# Mutating a minibinder against an ACB domain

A phenylalanine flanked by a lysine marks the binding site on this target, an ACB domain-containing protein from Clavicipitaceae, offering an aromatic surface right beside a positive charge.

Target sequence: MPAKPFTPTDNEAFNQAVAAANKFSDEGVQVSKDDQLRLYGLFKFSIGEEAPKGGLFDPTRRYMYDAYKKVVDEGKTVKEAQDEYVALVDKLKASGDKA

Starting binder sequence: SEEVERIIRELEELLEELFRRHARRLRRVGGSRELEDIYIRFAIIASQLADSAKVSVRKTGDASTARRVIRAINRINNRYTRRFRRAVRRKLRQ

Here is the predicted structure of the unmutated complex.
Amino acid sequence: MPAKPFTPTDNEAFNQAVAAANKFSDEGVQVSKDDQLRLYGLFKFSIGEEAPKGGLFDPTRRYMYDAYKKVVDEGKTVKEAQDEYVALVDKLKASGDKA
Amino acid sequence: SEEVERIIRELEELLEELFRRHARRLRRVGGSRELEDIYIRFAIIASQLADSAKVSVRKTGDASTARRVIRAINRINNRYTRRFRRAVRRKLRQ
């Protein structure tokens, strides 16, 4: 069953990739920590929102902010980030696809 | 609308409560890379679900999407809480 529809952007391919990624945990798709952080950074940049920096009380969330900042520092457009997100989701779906 | 913003606030409050719970658990056991990784994976997944739900609900006005996502976040939290507890038990045996 596909993930619930949502429309965070006008880019439908990106919106569908996000819906697919949202189901990875329920579907048992294995995603490395590096890929999870990359997806998160691309996601935040793609929806035009800065990732929260995280406070001193939650230093783990600062890794998430750093993933976002990396995408910012790469100088890509929103469209480029959306395209990369889609490609990474497709790659992860293919790697997890087994009989 | 006020209903949409109310449910979005409920979703945000849930997420913050779950993050506080996981951060507290991590501090209590002294934190290791494995335990940190379990929390960060949950945090990433829940944040993406919550953010995508908030954008969708504001655009469509359909509060039921936020309620479904709240249930999904709770389900995922239970899974990651079990993973966290299992990892703690392994480390205490060392």

The 94-residue binder meets that pair, target Phe43 and Lys44, with helix 2, while helices 1 and 3 make further contacts. Mutations always refer to the binder. All structures here are modeled, so every effect on binding is a prediction, not a measurement.

## Trial 1

Good or bad for binding: Ala23 to Glu with Glu36 to Ser?

Result: Bad, by prediction, so the starting binder remains the working design. Position 23 in helix 1 has no steady contact either way, while serine in helix 2 gives up a light touch on target Thr60 and Tyr63. The binder shifts, and Glu16 and Phe19 lose target Arg61, which may explain the decline.

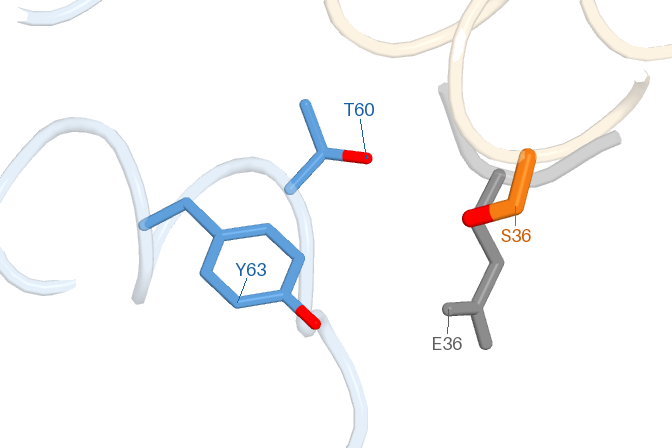
Glu36 (gray, old) to Ser (orange, new), with target Thr60 and Tyr63 in blue. Each close-up shows one of several predicted models, with close polar atoms joined by dashes; only those that persist from model to model count as bonds in the text.

## Trial 2

What's the verdict on Glu16 to Pro, Ile44 to Gln and Thr65 to Ala?

Result: Unfavorable, with much weaker predicted binding. Proline removes a salt bridge to target Arg61 and may strain helix 1. Polar Gln44 keeps target Gln36 but loses the hydrophobic Leu37 and Met64. Either change could be costly; position 65 makes no steady contact.

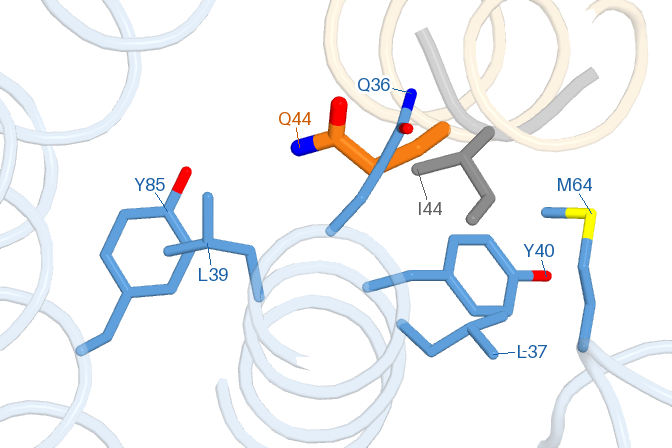
Ile44 to Gln, with target Gln36, Leu37 and Met64.

## Trial 3

If I introduce Ile40 to Leu and Ile44 to Val, does binding go down?

Result: No, predicted binding goes up, and both enter the working design. Leu40 keeps target Lys33, Leu37 and Thr60 but leaves Tyr63. Val44 exchanges target Leu37 for Tyr40. Both helix 2 side chains stay hydrophobic, suggesting that their combined shape fits better.

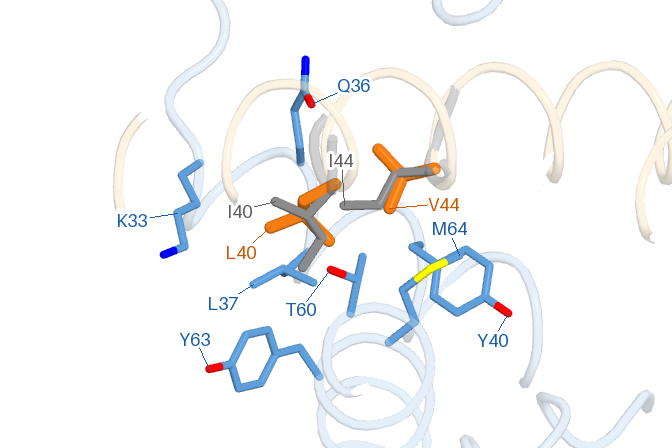
Ile40 to Leu and Ile44 to Val, with target Leu37, Tyr40 and Met64.

## Trial 4

Does Arg41 to His impair binding?

Result: No, modeled binding is left intact, though the working design keeps arginine. A hydrogen bond to the backbone of target Val31 gives way to packing against target Gln36. The binder shifts, and new helix 1 contacts with target Phe6 may offset the losses.

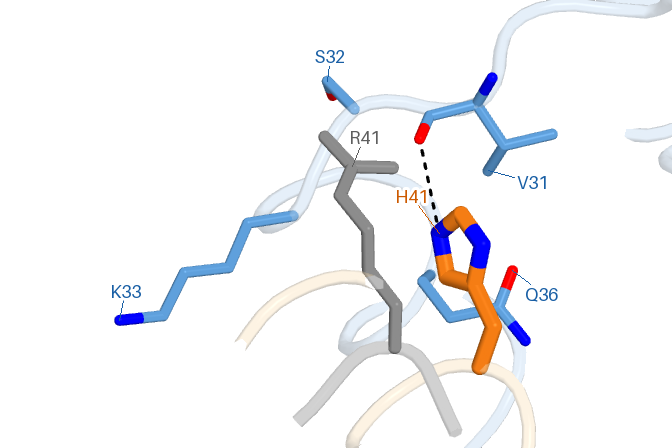
Arg41 to His, with target Val31 and Gln36.

## Trial 5

Good or bad for binding: Phe19 to Tyr, Tyr39 to Asn and Lys59 to Leu?

Result: Bad, in the model. Position 19 loses target Arg61, and position 59 loses its faint contacts. Tyr39 hydrogen-bonds to target Asp58 and rests against Thr60, whereas asparagine only hydrogen-bonds to that threonine. Lost aromatic packing is a plausible cause, though the whole binder also moves.

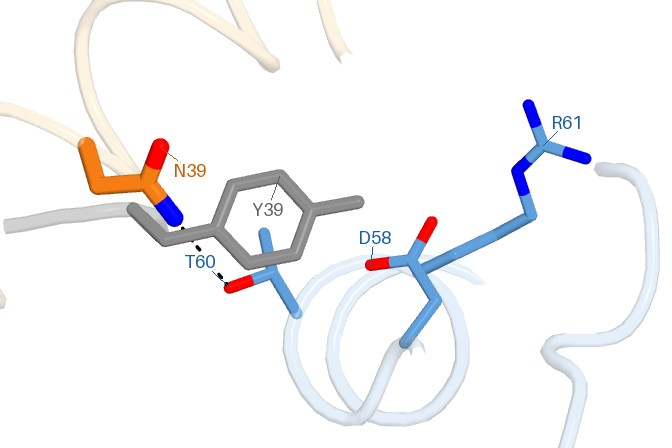
Tyr39 to Asn, with target Asp58, Thr60 and Arg61.

## Trial 6

What's the verdict on Arg58 to Gln?

Result: Indifferent, with no real change predicted, so arginine stays. This helix 2 position loses its contact with target Phe6, but binder Leu49 and Thr65 pick up that ring, perhaps compensating.

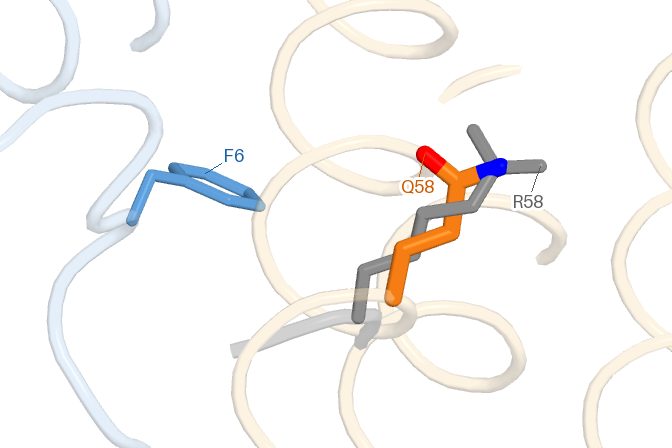
Arg58 to Gln, with target Phe6.

## Trial 7

If I introduce Arg27 to Asn, Asp51 to Pro and Arg79 to Tyr, does binding go down?

Result: Yes, predicted binding drops sharply. Position 27 loses target Phe57, and position 79 loses target Ser25 and Asp26. Pro51 still meets target Phe43 and Ile47 but cannot form the salt bridge to Lys44. The binder shifts, possibly because proline distorts helix 2, though no mutation is tested alone.

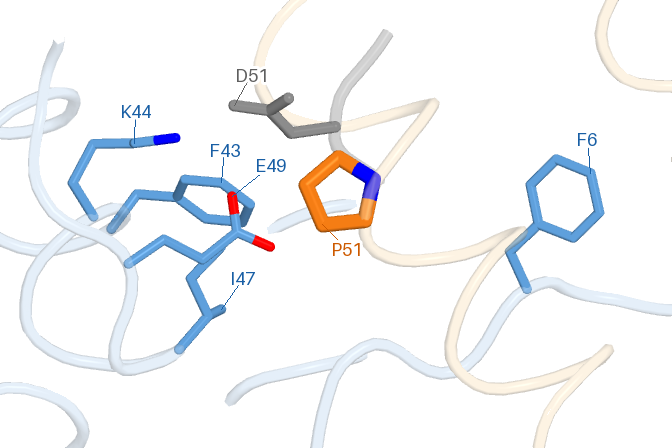
Asp51 to Pro, with target Phe43, Lys44 and Ile47.

## Trial 8

Does Asp37 to Leu impair binding?

Result: No, it improves predicted binding and joins the working design. Both side chains lie against target Lys33, but leucine may better suit the lysine's hydrocarbon stem, and it generally favors helices. Nearby in helix 2, Leu40 and Arg41 gain contact with target Gln36.

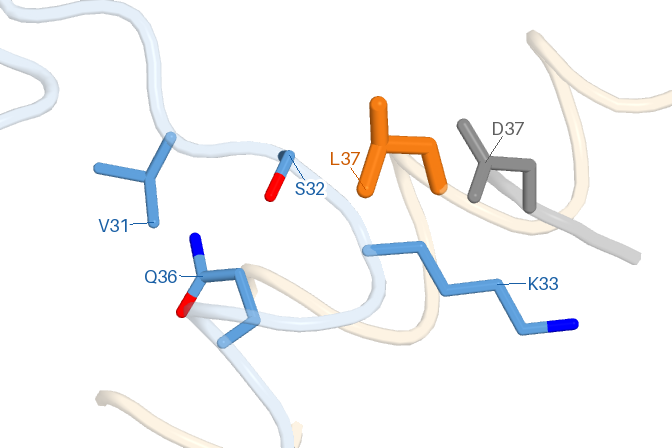
Asp37 to Leu, with target Lys33 and Gln36.

## Trial 9

Good or bad for binding: His22 to Phe, Val55 to Ile and Tyr80 to Glu?

Result: Good, by prediction, and all three are carried forward. The larger Ile55 keeps target Pro8 and also reaches Ile47. Position 22 has no steady contact, and position 80 hydrogen-bonds to target Ser25 either way. Added hydrophobic packing may help, but the credit belongs to the set.

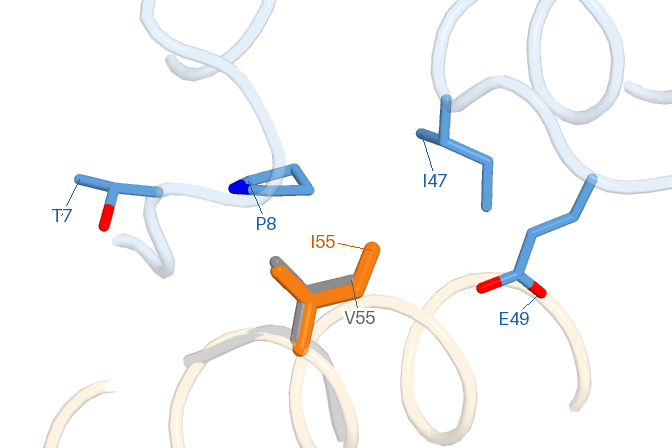
Val55 to Ile, with target Pro8 and Ile47.

## Trial 10

What's the verdict on Arg20 to Asn, Ser56 to Thr and Arg79 to Leu?

Result: Unfavorable, with weaker computed binding. In helix 3, leucine forfeits a hydrogen bond to target Ser25 and a salt bridge to Asp26. Positions 20 and 56 lose glancing contacts with target Arg61 and Phe6, respectively. The binder moves, and the cause cannot be assigned to one mutation.

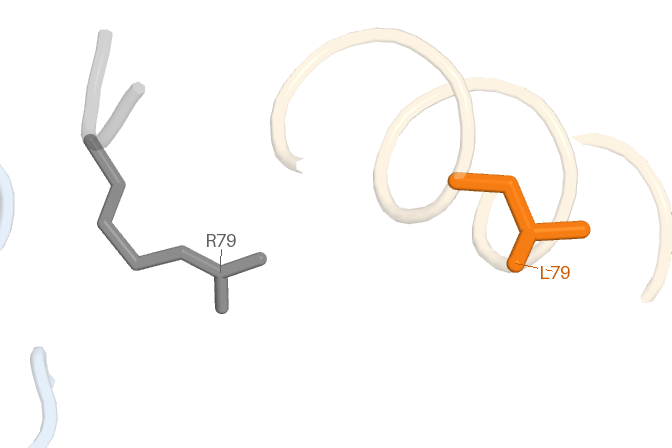
Arg79 to Leu, with the old binder laid onto the new pose and no target residue close enough to draw.

## Trial 11

If I introduce Ser56 to Thr alone, does binding go down?

Result: Yes, predicted binding drops. Serine grazes target Phe6, and threonine grazes both Phe6 and Thr7, yet the binder shifts and helix 1 loses contacts with target Arg61 and Asp58. A branched side chain may fit poorly beside this target loop, which could also account for trial 10.

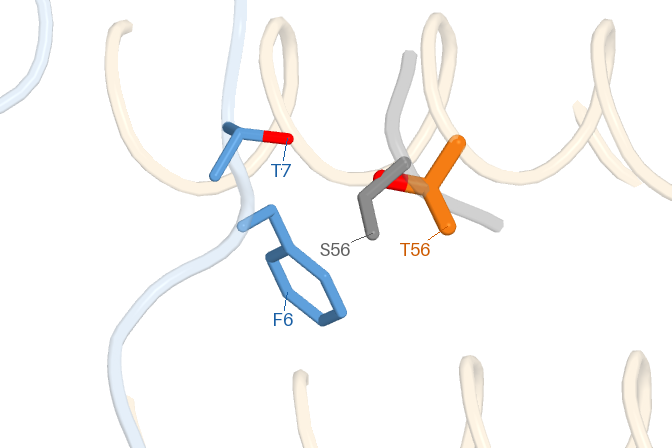
Ser56 to Thr, with target Phe6 and Thr7.

## Trial 12

Does Arg20 to Asn with Leu49 to Ile impair binding?

Result: Yes, modeled binding is impaired. Position 20 loses its light touch on target Arg61. Leu49 rests against target Met1 and Asn22, whereas isoleucine only brushes target Phe6 and Asn22 in a shifted pose. Asparagine, a poor helix former, may unsettle helix 1, but its effect is not isolated.

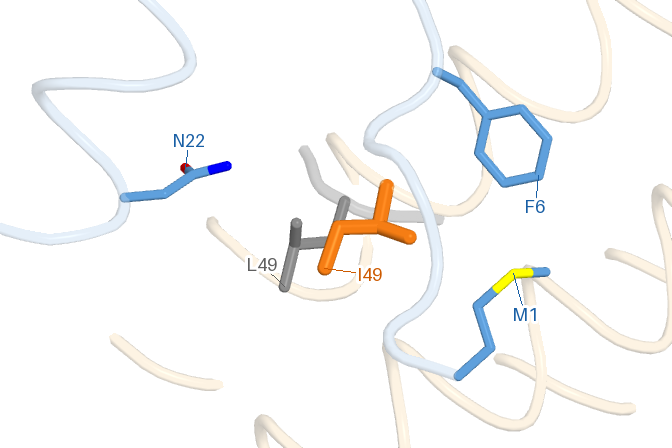
Leu49 to Ile, with target Met1, Phe6 and Asn22.

## Trial 13

Good or bad for binding: Glu16 to Gln, Ala72 to Thr and Arg79 to Glu?

Result: Neither, by prediction, so the working design stands. Gln16 replaces the salt bridge to target Arg61 with a hydrogen bond, position 72 has no steady contact, and Glu79 loses target Ser25 and Asp26. Both salt bridges seem dispensable, although new contacts from Ser56 to target Phe6 and Thr7 may compensate.

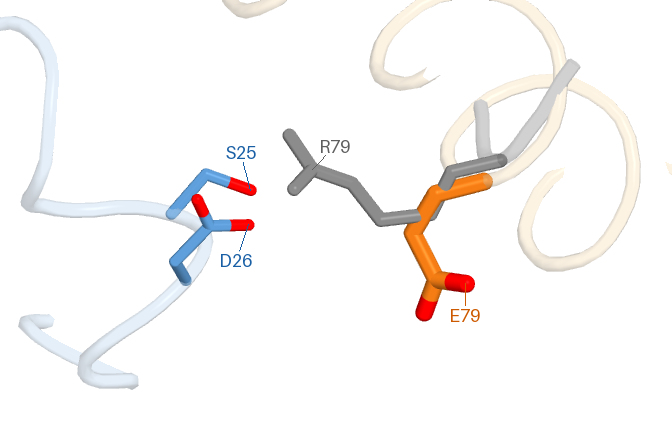
Arg79 to Glu, with target Ser25 and Asp26.

## Trial 14

What's the verdict on Phe19 to Trp, Glu36 to Trp and Leu40 to His?

Result: Strongly unfavorable, in the model. Beforehand, Phe19 meets target Arg61, Glu36 pairs with target Lys33, and Leu40 nestles among target Lys33, Gln36, Leu37, Thr60 and Met64. The variant cannot be placed reliably, so its contacts are unknown. Crowding by tryptophan or burial of polar histidine are only possibilities.

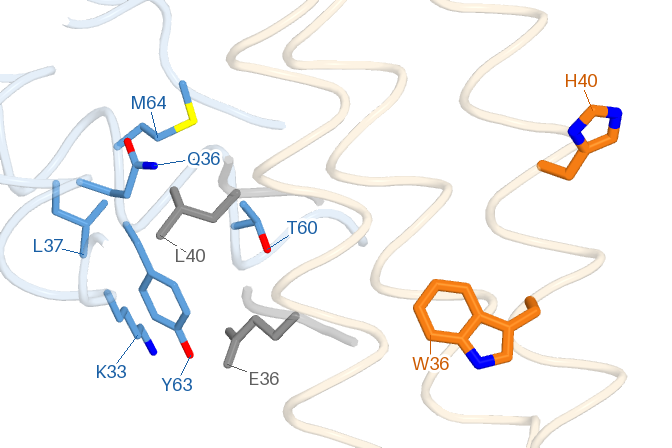
Leu40 to His and Glu36 to Trp, laid onto the earlier pose, with target Lys33, Leu37 and Met64.

## Trial 15

If I introduce Gln48 to Phe, Asp51 to Glu and Lys59 to Ser, does binding go down?

Result: Yes, predicted binding falls steeply. Phe48 touches the same neighbors as glutamine but cannot hydrogen-bond to target Asn22 and Tyr85. Glu51 preserves aspartate's contacts, and position 59 loses only a faint touch on target Thr7. The missing hydrogen bonds are the likeliest cause, though unproven.

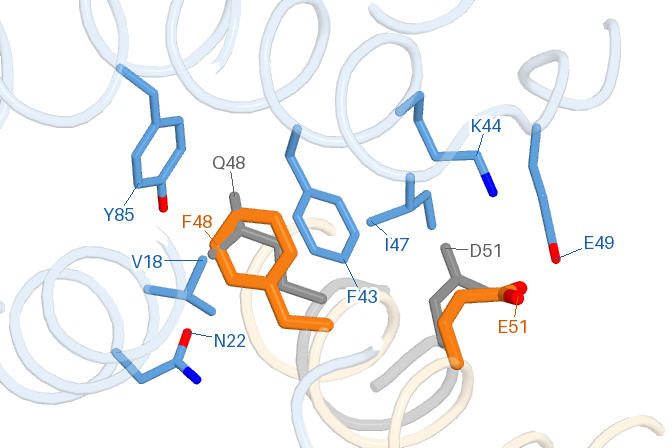
Gln48 to Phe and Asp51 to Glu, with target Asn22, Phe43, Lys44 and Tyr85.

## Trial 16

Do Leu49 to Ile, Val69 to Ala and Ile76 to Leu impair binding?

Result: No, they improve predicted binding and enter the working design. Ile49 keeps target Asn22 and trades Met1 for Phe6. Ala69 still meets that ring, Leu76 newly brushes target Ser25, and binder Ser56 and Arg68 gain hydrogen bonds to the target's N-terminal backbone. The smaller alanine may let this loop settle closer. Given trial 12, Ile49's value appears to depend on its companions.

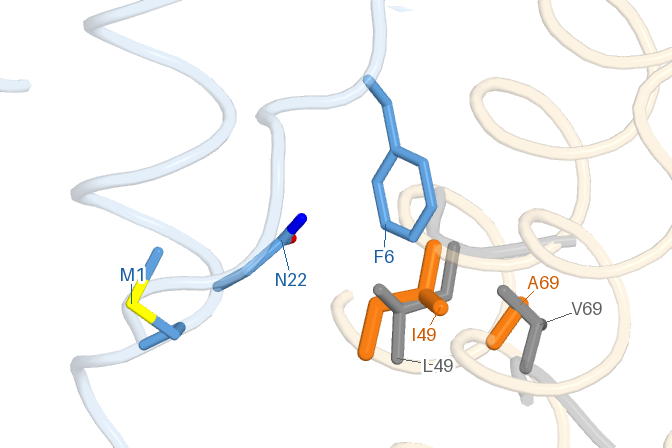
Leu49 to Ile and Val69 to Ala, with target Met1, Phe6 and Asn22.

## Trial 17

Good or bad for binding: Thr65 to Phe, Glu80 to Ala and Arg83 to Glu?

Result: Neither, as computed, and none is kept. Phe65 retains target Phe6 and adds Lys4, while positions 80 and 83 lose their hydrogen bonds to target Ser25. Binder Arg75 gains a salt bridge to target Asp26, so gains and losses along helix 3 may cancel.

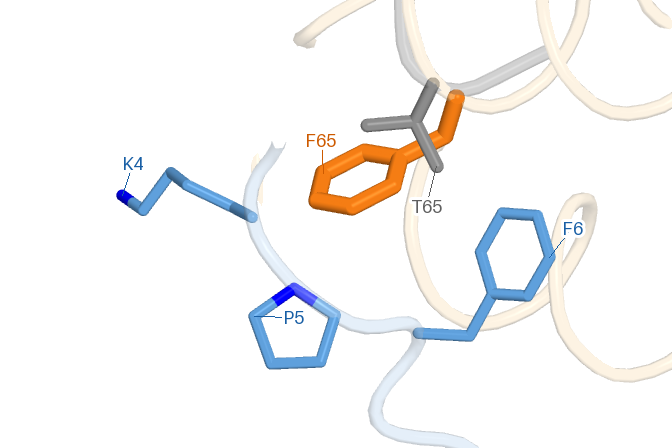
Thr65 to Phe, with target Lys4, Pro5 and Phe6.

## Trial 18

What's the verdict on Leu40 to Phe, Ile49 to Trp and Ser56 to Gly?

Result: Unfavorable, with far weaker binding expected. Despite their size, Phe40 loses target Met64 and Trp49 loses target Phe6. Gly56 gives up the hydrogen bonding to target Thr7. Ill-fitting rings and a more flexible helix could both contribute.

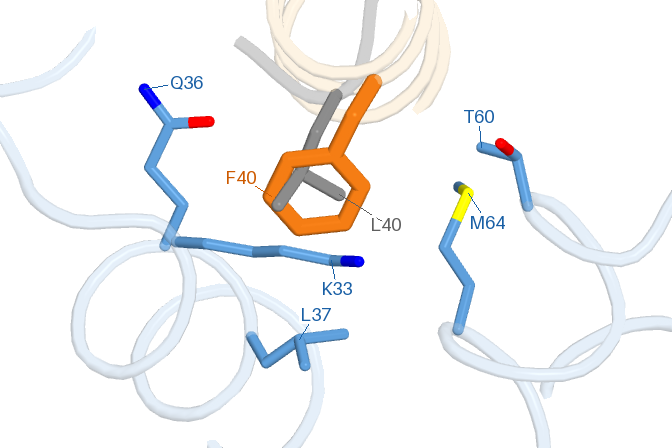
Leu40 to Phe, with target Lys33, Leu37 and Met64.

## What this target wants

The best design comes from trial 16 and is predicted to bind far better than the start. It carries Phe22, Leu37, Leu40, Val44, Ile49, Ile55, Ala69, Leu76 and Glu80.

Final binder sequence: SEEVERIIRELEELLEELFRRFARRLRRVGGSRELELIYLRFAVIASQIADSAKISVRKTGDASTARRAIRAINRLNNRETRRFRRAVRRKLRQ

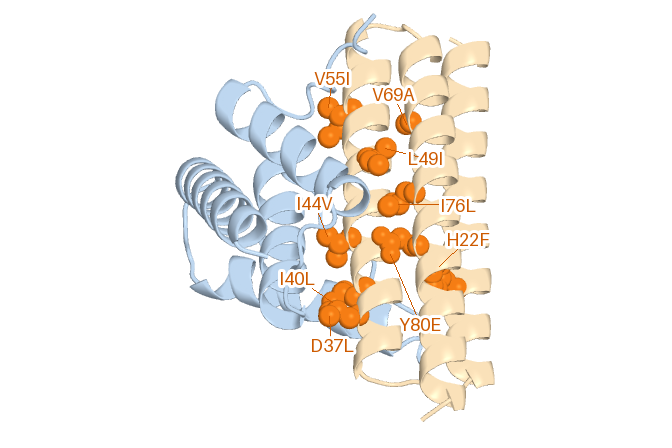
The final complex, with the target pale blue, the binder pale orange and the mutated side chains as orange spheres.

The predictions favor an interface carried by aliphatic side chains on helix 2: Leu37 against target Lys33, Leu40 against target Leu37 and Met64, Val44 against target Tyr40, and Ile55 against target Pro8 and Ile47. They also favor retaining polar partners: Gln48 for target Asn22 and Tyr85, Asp51 for target Lys44, and Tyr39 for target Asp58.

Around the target's Phe6 and Thr7, the favored arrangement combines Ile49 with small residues, Ala69 and Ser56. Salt bridges from binder positions 16 and 79 appear more negotiable.

The predictions argue against threonine at 56. They also disfavor helical prolines, polar residues at 40 or 44, and aromatic rings at 40, 48 or 49, although those warnings rest on combined mutations.